# Fitting a nanobody to an OmpA-like domain

The surface this nanobody covered was mostly one face of a helix, where leucine, valine and alanine side chains lay alongside charged and polar ones. A neighbouring strand and loop completed the patch. It belonged to an OmpA-like domain-containing protein from Alphaproteobacteria. All structures and all shifts in binding described here were computed, and none was checked by experiment.

Target sequence: MPPEPVIPPAKGAVAATVAFAGQSAELSDSAKTDLDRLAKNLGDRSLRKIEIRAYAGGGDPESRKVSLARALVVRSYLIDRGVKVRIEVGSYGGDSRGGGSERVDILVPNS

Starting nanobody: QVQLVESGGGSVQPGESLRLSCQASGRTFSTFNVAWYRQAPGKQRELVARILLLDVTRYGDSAWGRFTISRDNTRNTVYLQMTSLNVEDTAVYYCNGELVEDGDDVVIDDYWGRGTQVTVSS

Computed backbone of the complex, before any changes:
């Protein structure tokens, strides 16, 4: 039986967190407002990459699919808002040790 | 090797409808985020519609309320149904596919079709 995946340590500071509800990957209006603000702030910085980490509420395969979909929704939204930097994506299910579930964190590297 | 092929473009009169198709060769669309973009002469390429994993959809401002993106995994095809077309919709329409591989790292490979011309004129 393979070992459970280990969530890698964060490589930067959390610049924004987006909450999700249920099994949804849809962005709320407040999430869009926060992401619009983030995208504007990122546009003036000399960043080479950012990281998106998505956490679902459970460790089952369905929850992991939801976390991946959430990460991709956030990524696509930032791209559509003009973010040009490389966006790396991680998706995780069922790990409440790292904070609240049902969220997506956007991390900006420590320079 | 993945290739994306658009079809369904053509010339129509204002108010008419068209359905564009995008097919992938070599891989199924079930592992892709798919988008339609368009580019009119002298303008920047703009998002028309996206369909992501879990069939989450998003529409650009120009498409809102008139266009519908959908996925048919049995035909390995993504469609863009366009209704109430007007002259401002004249453009080359491109299919963009992002192949998503979920492992230790999520890897996303980006593919573009060659485009299909849509012309709306009376």
């Amino acid at each position: 039986m393979p070992p459970e995946p280990v969530i890698p340590p964060a490589k930067g500071a959390v610049a924004a967190t987006v909450a999700f509800a249920g099994q949804s990957a849809e962005l709320s209006d407040s999430a869009k407002t926060d992401l619009d603000r983030l995208a504007k702030n990122l546009g003036d910085r000399s960043l080479r990459k950012i990281e998106i980490r998505a956490y679902a509420g459970g460790g089952d395969p369905e929850s992991r699919k939801v976390s991946l979909a959430r990460a991709l929704v956030v990524r696509s939204y930032l791209i559509d808002r003009g973010v040009k930097v490389r966006i790396e994506v991680g998706s995780y299910g069922g790990d409440s040790r790292g904070g609240g579930s049902e969220r997506v964190d956007i991390l900006v590297p420590n320079s | 090797q993945v290739q994306l092929v658009e079809s369904g473009g053509g010339s129509v009169q204002p108010g008419e409808s068209l359905r564009l198709s995008c097919q992938a060769s070599g891989r199924t669309f079930s592992t892709f985020n798919v988008a339609w973009y368009r580019q009119a002469p002298g303008k920047q390429r703009e998002l028309v519609a996206r369909i992501l994993l879990l069939d989450v959809t998003r529409y650009g401002d120009s498409a809102w309320g008139r266009f519908t993106i959908s996925r048919d995994n049995t035909r390995n095809t993504v469609y863009l149904q366009m209704t109430s077309l007007n002259v401002e919709d004249t453009a080359v329409y491109y299919c963009n596919g992002e192949l998503v591989e979920d492992g230790d790292d999520v890897v996303i490979d980006d593919y573009w079709g060659r485009g299909t011309q849509v012309t709306v004129s009376s």

Residues are numbered sequentially along each chain, not by an antibody scheme. The starting design, which served as the first lead, met the target through its CDR2 and CDR3 loops. A script chose the mutations, and each mutant was built on the current lead and compared with it.

## L52S/D102S/I108V

The first mutant changed three binder residues. In CDR2, Leu52 lay against the target's Val73 and Ser76, while in CDR3, Asp102 touched Leu68 and Ile108 touched Arg75. The combination came out far behind in the prediction. No reliable bound arrangement emerged, and the loss could not be assigned to any one mutation.

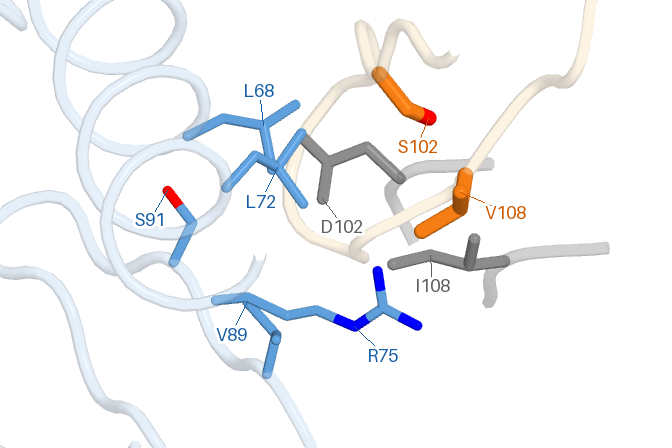
I108V and D102S, with old side chains in gray, new ones in orange and target residues Leu68, Leu72, Arg75 and Val89 in blue. The close-ups each come from a single predicted structure, whose polar contacts are dashed; the text counts only contacts that most of the models share.

## V106E

Val106 in CDR3 rested against the target's Leu68 and Val89, spanning helix and strand. Glutamate in its place was expected to hurt badly. The mutant could not be placed on the target with confidence, plausibly because a charged group is costly to strip of water and press against hydrocarbon.

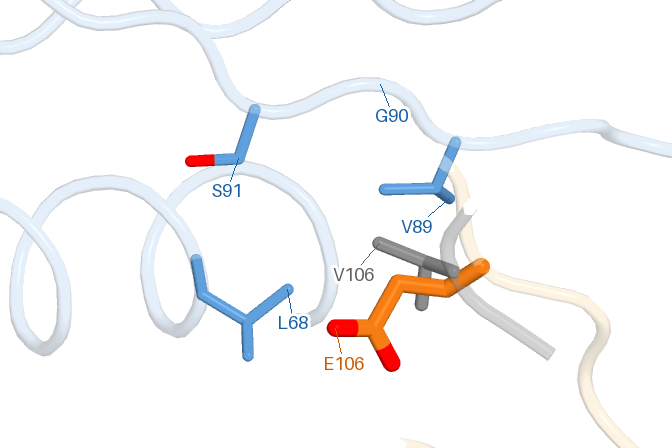
V106E beside target residues Leu68, Val89, Gly90 and Ser91.

## L54A

This mutation trimmed CDR2's Leu54, which contacted Val66 and Ala69 on the target helix, to a methyl group. The prediction put it far behind the current lead, with no trustworthy binding geometry. Alanine was probably too short to cover that hydrophobic stretch.

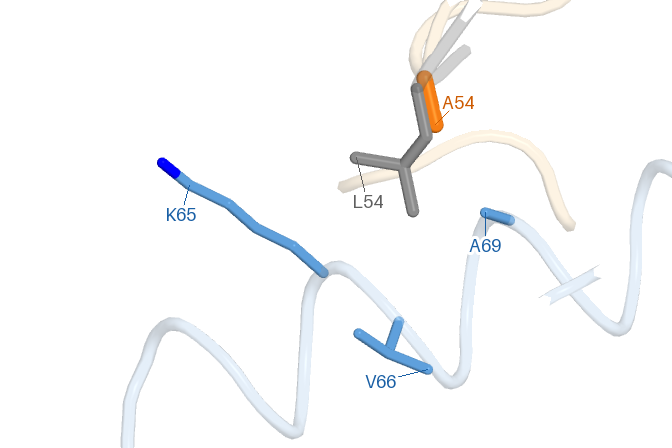
L54A laid onto the earlier design's pose, with target residues Lys65, Val66 and Ala69.

## N33I

Asn33 in CDR1 only grazed the target's Leu72. With isoleucine there, the mutant came out ahead in the prediction and became the current lead. Ile33 made full contact with Leu72, suggesting that a hydrocarbon side chain suited this leucine better than a polar amide of similar size.

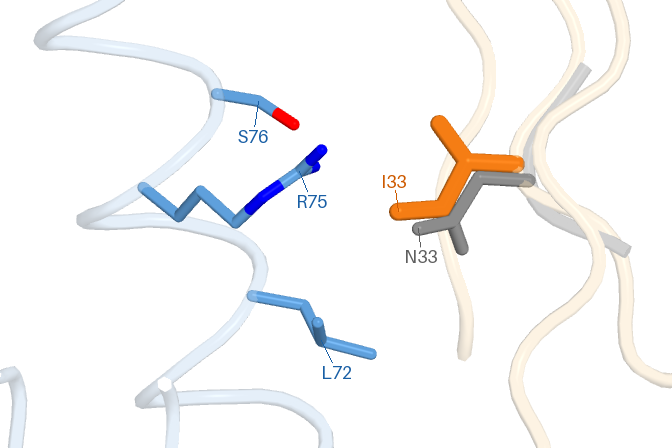
N33I near target residues Leu72, Arg75 and Ser76.

## R50Y

Arg50 in CDR2 leaned on the target's Ser76 and formed a salt bridge with Asp80. Swapping it for tyrosine was expected to hurt severely, and the modelled complex was too uncertain to interpret. Tyrosine carries no positive charge, so losing the pairing with Asp80 was a likely cause.

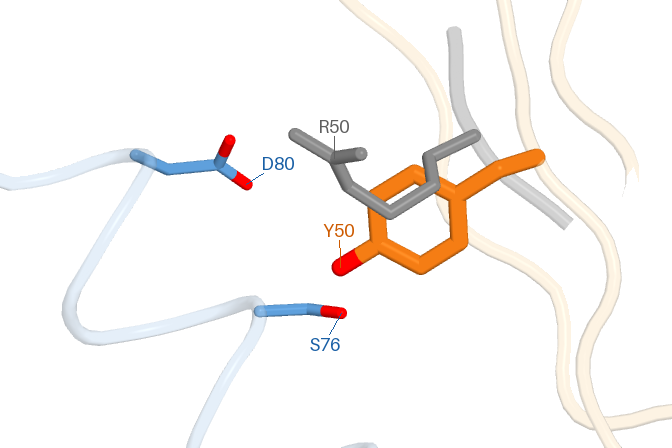
R50Y with target residues Ser76 and Asp80.

## I108S

The binder's Ile108, which lay along the target's Arg75, became a small, polar serine. This mutant came out level in the prediction and was not kept.

Ser108 hardly reached Arg75, and other contacts shifted. The binder's Val100 and Asp102 left the target's Leu68 as Glu101 moved onto it, while Arg50 traded its packing against the target's Ser76 for a hydrogen bond. Either these adjustments compensated, or the isoleucine had contributed little.

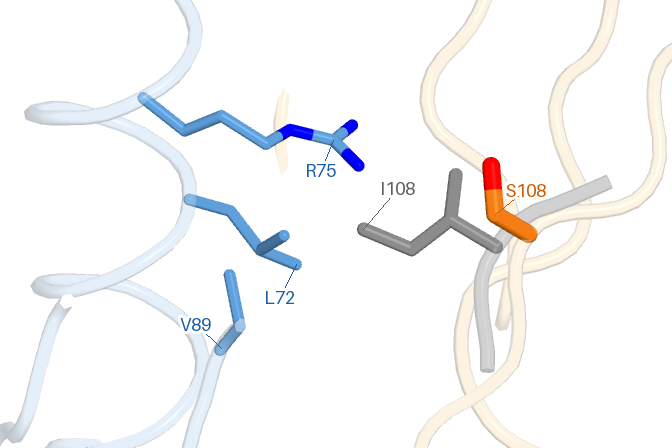
I108S alongside target residues Leu72, Arg75 and Val89.

## V106W

Tryptophan, the largest side chain, replaced the binder's Val106 next to the target's Leu68 and Val89. In the prediction it fell far behind, leaving no dependable picture of the interface. Hydrophobic character alone seemed insufficient here, perhaps because the rigid double ring needed more room than the site offered.

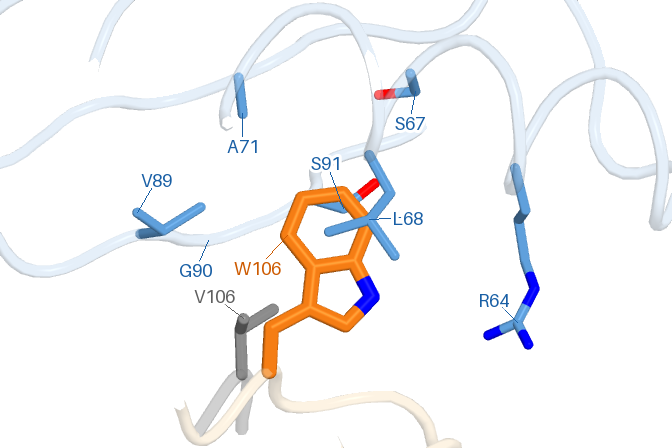
V106W among target residues including Arg64, Leu68, Ala71 and Val89.

## L54V

In the current lead, the binder's Leu54 touched the target's Lys65, Val66 and Ala69. Shortening it to valine was expected to hurt a great deal.

Val54 retained only Ala69. Its CDR2 neighbours suffered too, with Leu53 losing the target's Leu68 and Ala69, and Val56 losing Ala25. Together with the alanine mutant, this suggested that leucine's reach helped seat the whole loop.

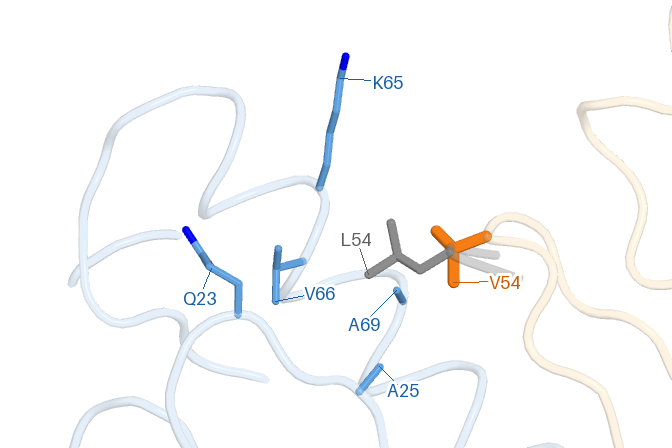
L54V with target residues Gln23, Ala25, Lys65, Val66 and Ala69.

## I108P

Proline took the place of the binder's Ile108, beside the target's Arg75. The mutant came out far behind in the prediction and had no convincing docked position. Since serine had been tolerated, the trouble probably lay in the backbone: proline restricts its angles and removes an amide hydrogen, either of which could distort CDR3.

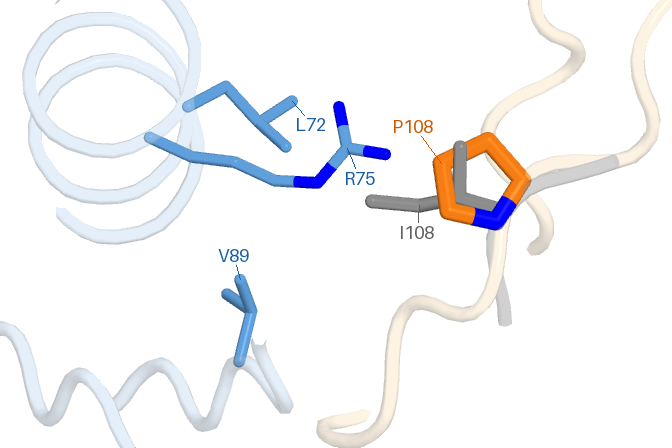
I108P near target residues Leu72, Arg75 and Val89.

## L52V

The binder's Leu52, whose contact in the current lead was the target's Val73, was shortened to valine. This mutation was expected to help, and it was carried forward with N33I.

Although smaller, Val52 touched Leu72 as well as Val73. Valine branches close to the backbone, and that compact shape may have fitted more snugly against the helix. The same substitution thus had opposite predicted effects just two positions apart.

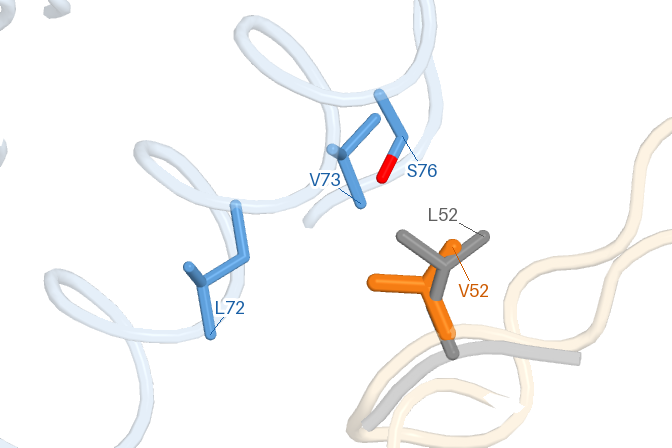
L52V facing target residues Leu72, Val73 and Ser76.

## I33W/R50Y/R58Y

Three aromatic residues entered the binder together. Ile33 had touched the target's Leu72, and both arginines had formed salt bridges with Asp80. Arg58 also lay against the target's Tyr77 and Asp80, close to the like charge of Arg81.

The prediction left this mutant far behind the current lead, without a credible bound structure. Removing both bridges to Asp80 was a plausible cause. However, R50Y had already fared badly alone, so little could be concluded about the other two mutations.

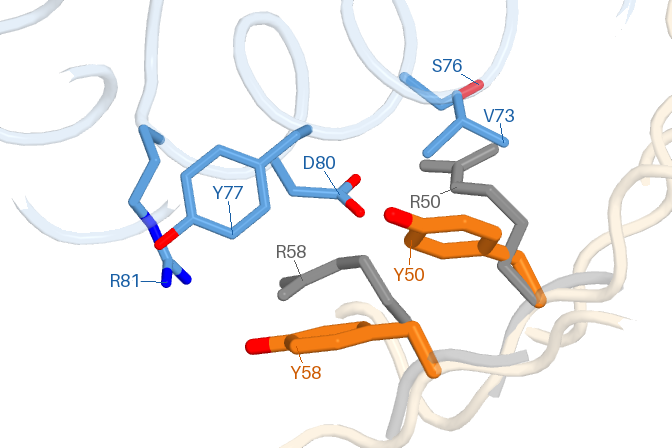
R58Y and R50Y laid onto the earlier design's pose, with target residues Ser76, Tyr77, Asp80 and Arg81.

## T31N/R58L/V107S

Neither Thr31 in CDR1 nor Val107 in CDR3 touched the target consistently, whereas Arg58 contacted Tyr77 and paired with Asp80, near the target's Arg81. This trio came out ahead in the prediction, and all three mutations joined the current lead.

Leu58 settled against the target's Ser76 and Tyr77, while Asn31 and Ser107 made no lasting contact. Leucine gave up a salt bridge but may have relieved repulsion from Arg81, with the binder's Arg50 still there to pair with Asp80. No mutant isolated R58L, so the gain belonged to the group.

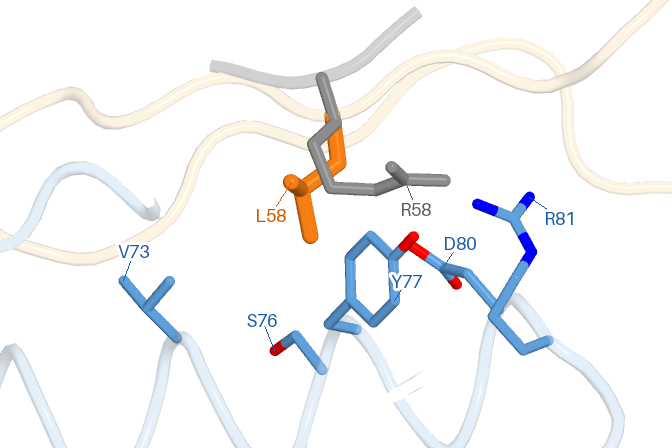
R58L with target residues Val73, Ser76, Tyr77, Asp80 and Arg81.

## I108Y

The binder's Ile108, still resting on the target's Arg75, was enlarged to tyrosine. Predicted binding was essentially unchanged, and isoleucine stayed. Tyr108 reached Leu72 in addition to Arg75, so the broader contact did not explain the result. As with serine, side-chain size seemed to matter little here.

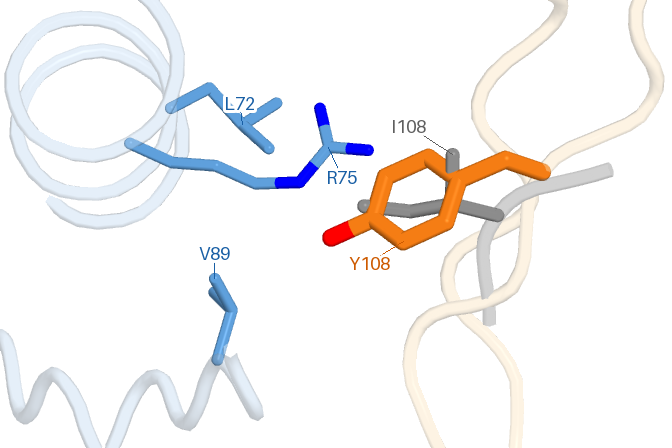
I108Y beside target residues Leu72, Arg75 and Val89.

## V52K

Lysine replaced the binder's Val52, which sat against the target's Leu72 and Val73. The change was expected to hurt greatly, and the nanobody's placement became uncertain. A long, charged side chain was probably hard to accommodate in the hydrophobic middle of the interface.

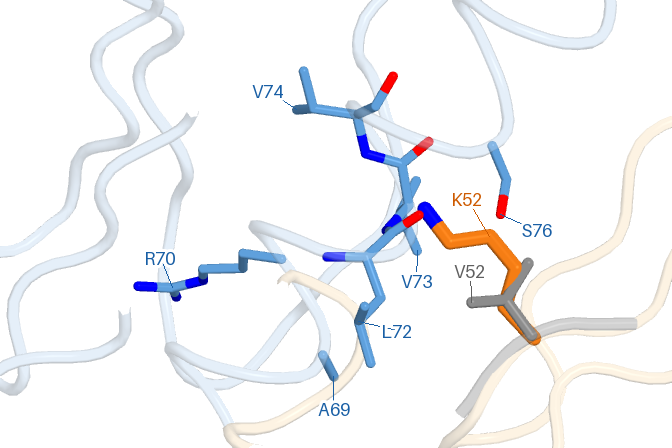
V52K laid onto the earlier design's pose, with target residues including Ala69, Arg70, Leu72 and Val73.

## V106I

This mutation added one carbon to the binder's Val106, the partner of the target's Leu68 and Val89. The mutant roughly tied with the current lead in the prediction and was not adopted. Ile106 kept those contacts and extended to Gly90. After glutamate and tryptophan, this suggested a preference for modest aliphatic side chains.

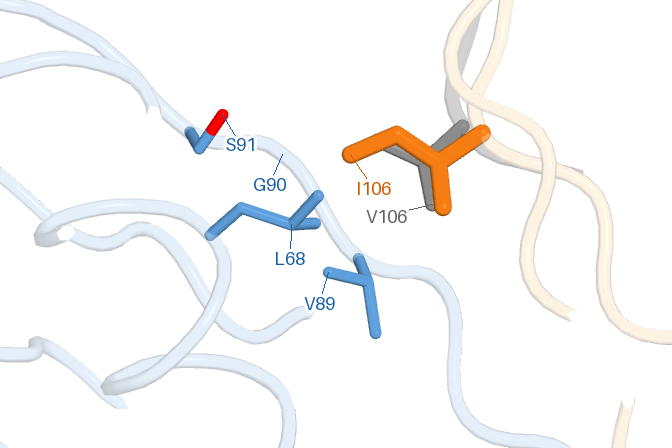
V106I next to target residues Leu68, Val89, Gly90 and Ser91.

## D102L

In the current lead, CDR3's Asp102 touched the target's Leu68 and formed a salt bridge with Arg64. Leucine there was expected neither to help nor to hurt, so aspartate remained. Leu102 lost the bridge but stayed against Leu68. The bridge may have been worth little, or a more hydrophobic contact may have offset its loss.

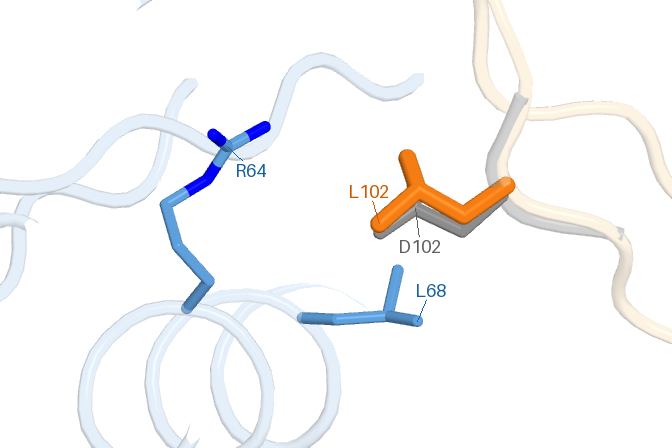
D102L with target residues Arg64 and Leu68.

## T31N/N33I/L52V/R58L/V107S

The best design overall carried these five mutations. It came out far ahead of the starting nanobody in the prediction, with a confidently modelled interface.

Final sequence: QVQLVESGGGSVQPGESLRLSCQASGRTFSNFIVAWYRQAPGKQRELVARIVLLDVTLYGDSAWGRFTISRDNTRNTVYLQMTSLNVEDTAVYYCNGELVEDGDDVSIDDYWGRGTQVTVSS

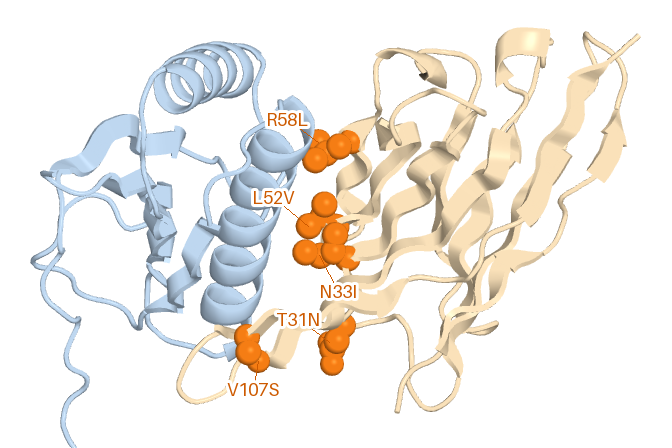
The final complex, with the target in pale blue, the binder in pale orange and side chains that differ from the start as orange spheres.

## What this target wants from a binder

The predictions favored well-fitted aliphatic side chains over the hydrophobic face of the helix. The binder's Ile33, Val52, Leu53 and Val100 gathered around the target's Leu72, with Val52 and Val56 covering Val73. Size mattered position by position: compact valine was preferred at 52, the longer leucine at 54 against the target's Val66 and Ala69, and valine or isoleucine at 106 against Leu68 and Val89.

Around that core, they favored keeping the binder's Arg50 paired with the target's Asp80. Leucine at binder position 58 suited Ser76 and Tyr77, although it was tested only in combination. The salt bridge from the binder's Asp102 appeared replaceable, and the one from Glu98 to the target's Arg75 was never tested by mutation. Binder position 108 accepted both small and large side chains.

The changes to avoid in the binder, according to the predictions, were lysine at 52, glutamate or tryptophan at 106, a shorter side chain at 54, tyrosine at 50 and proline at 108.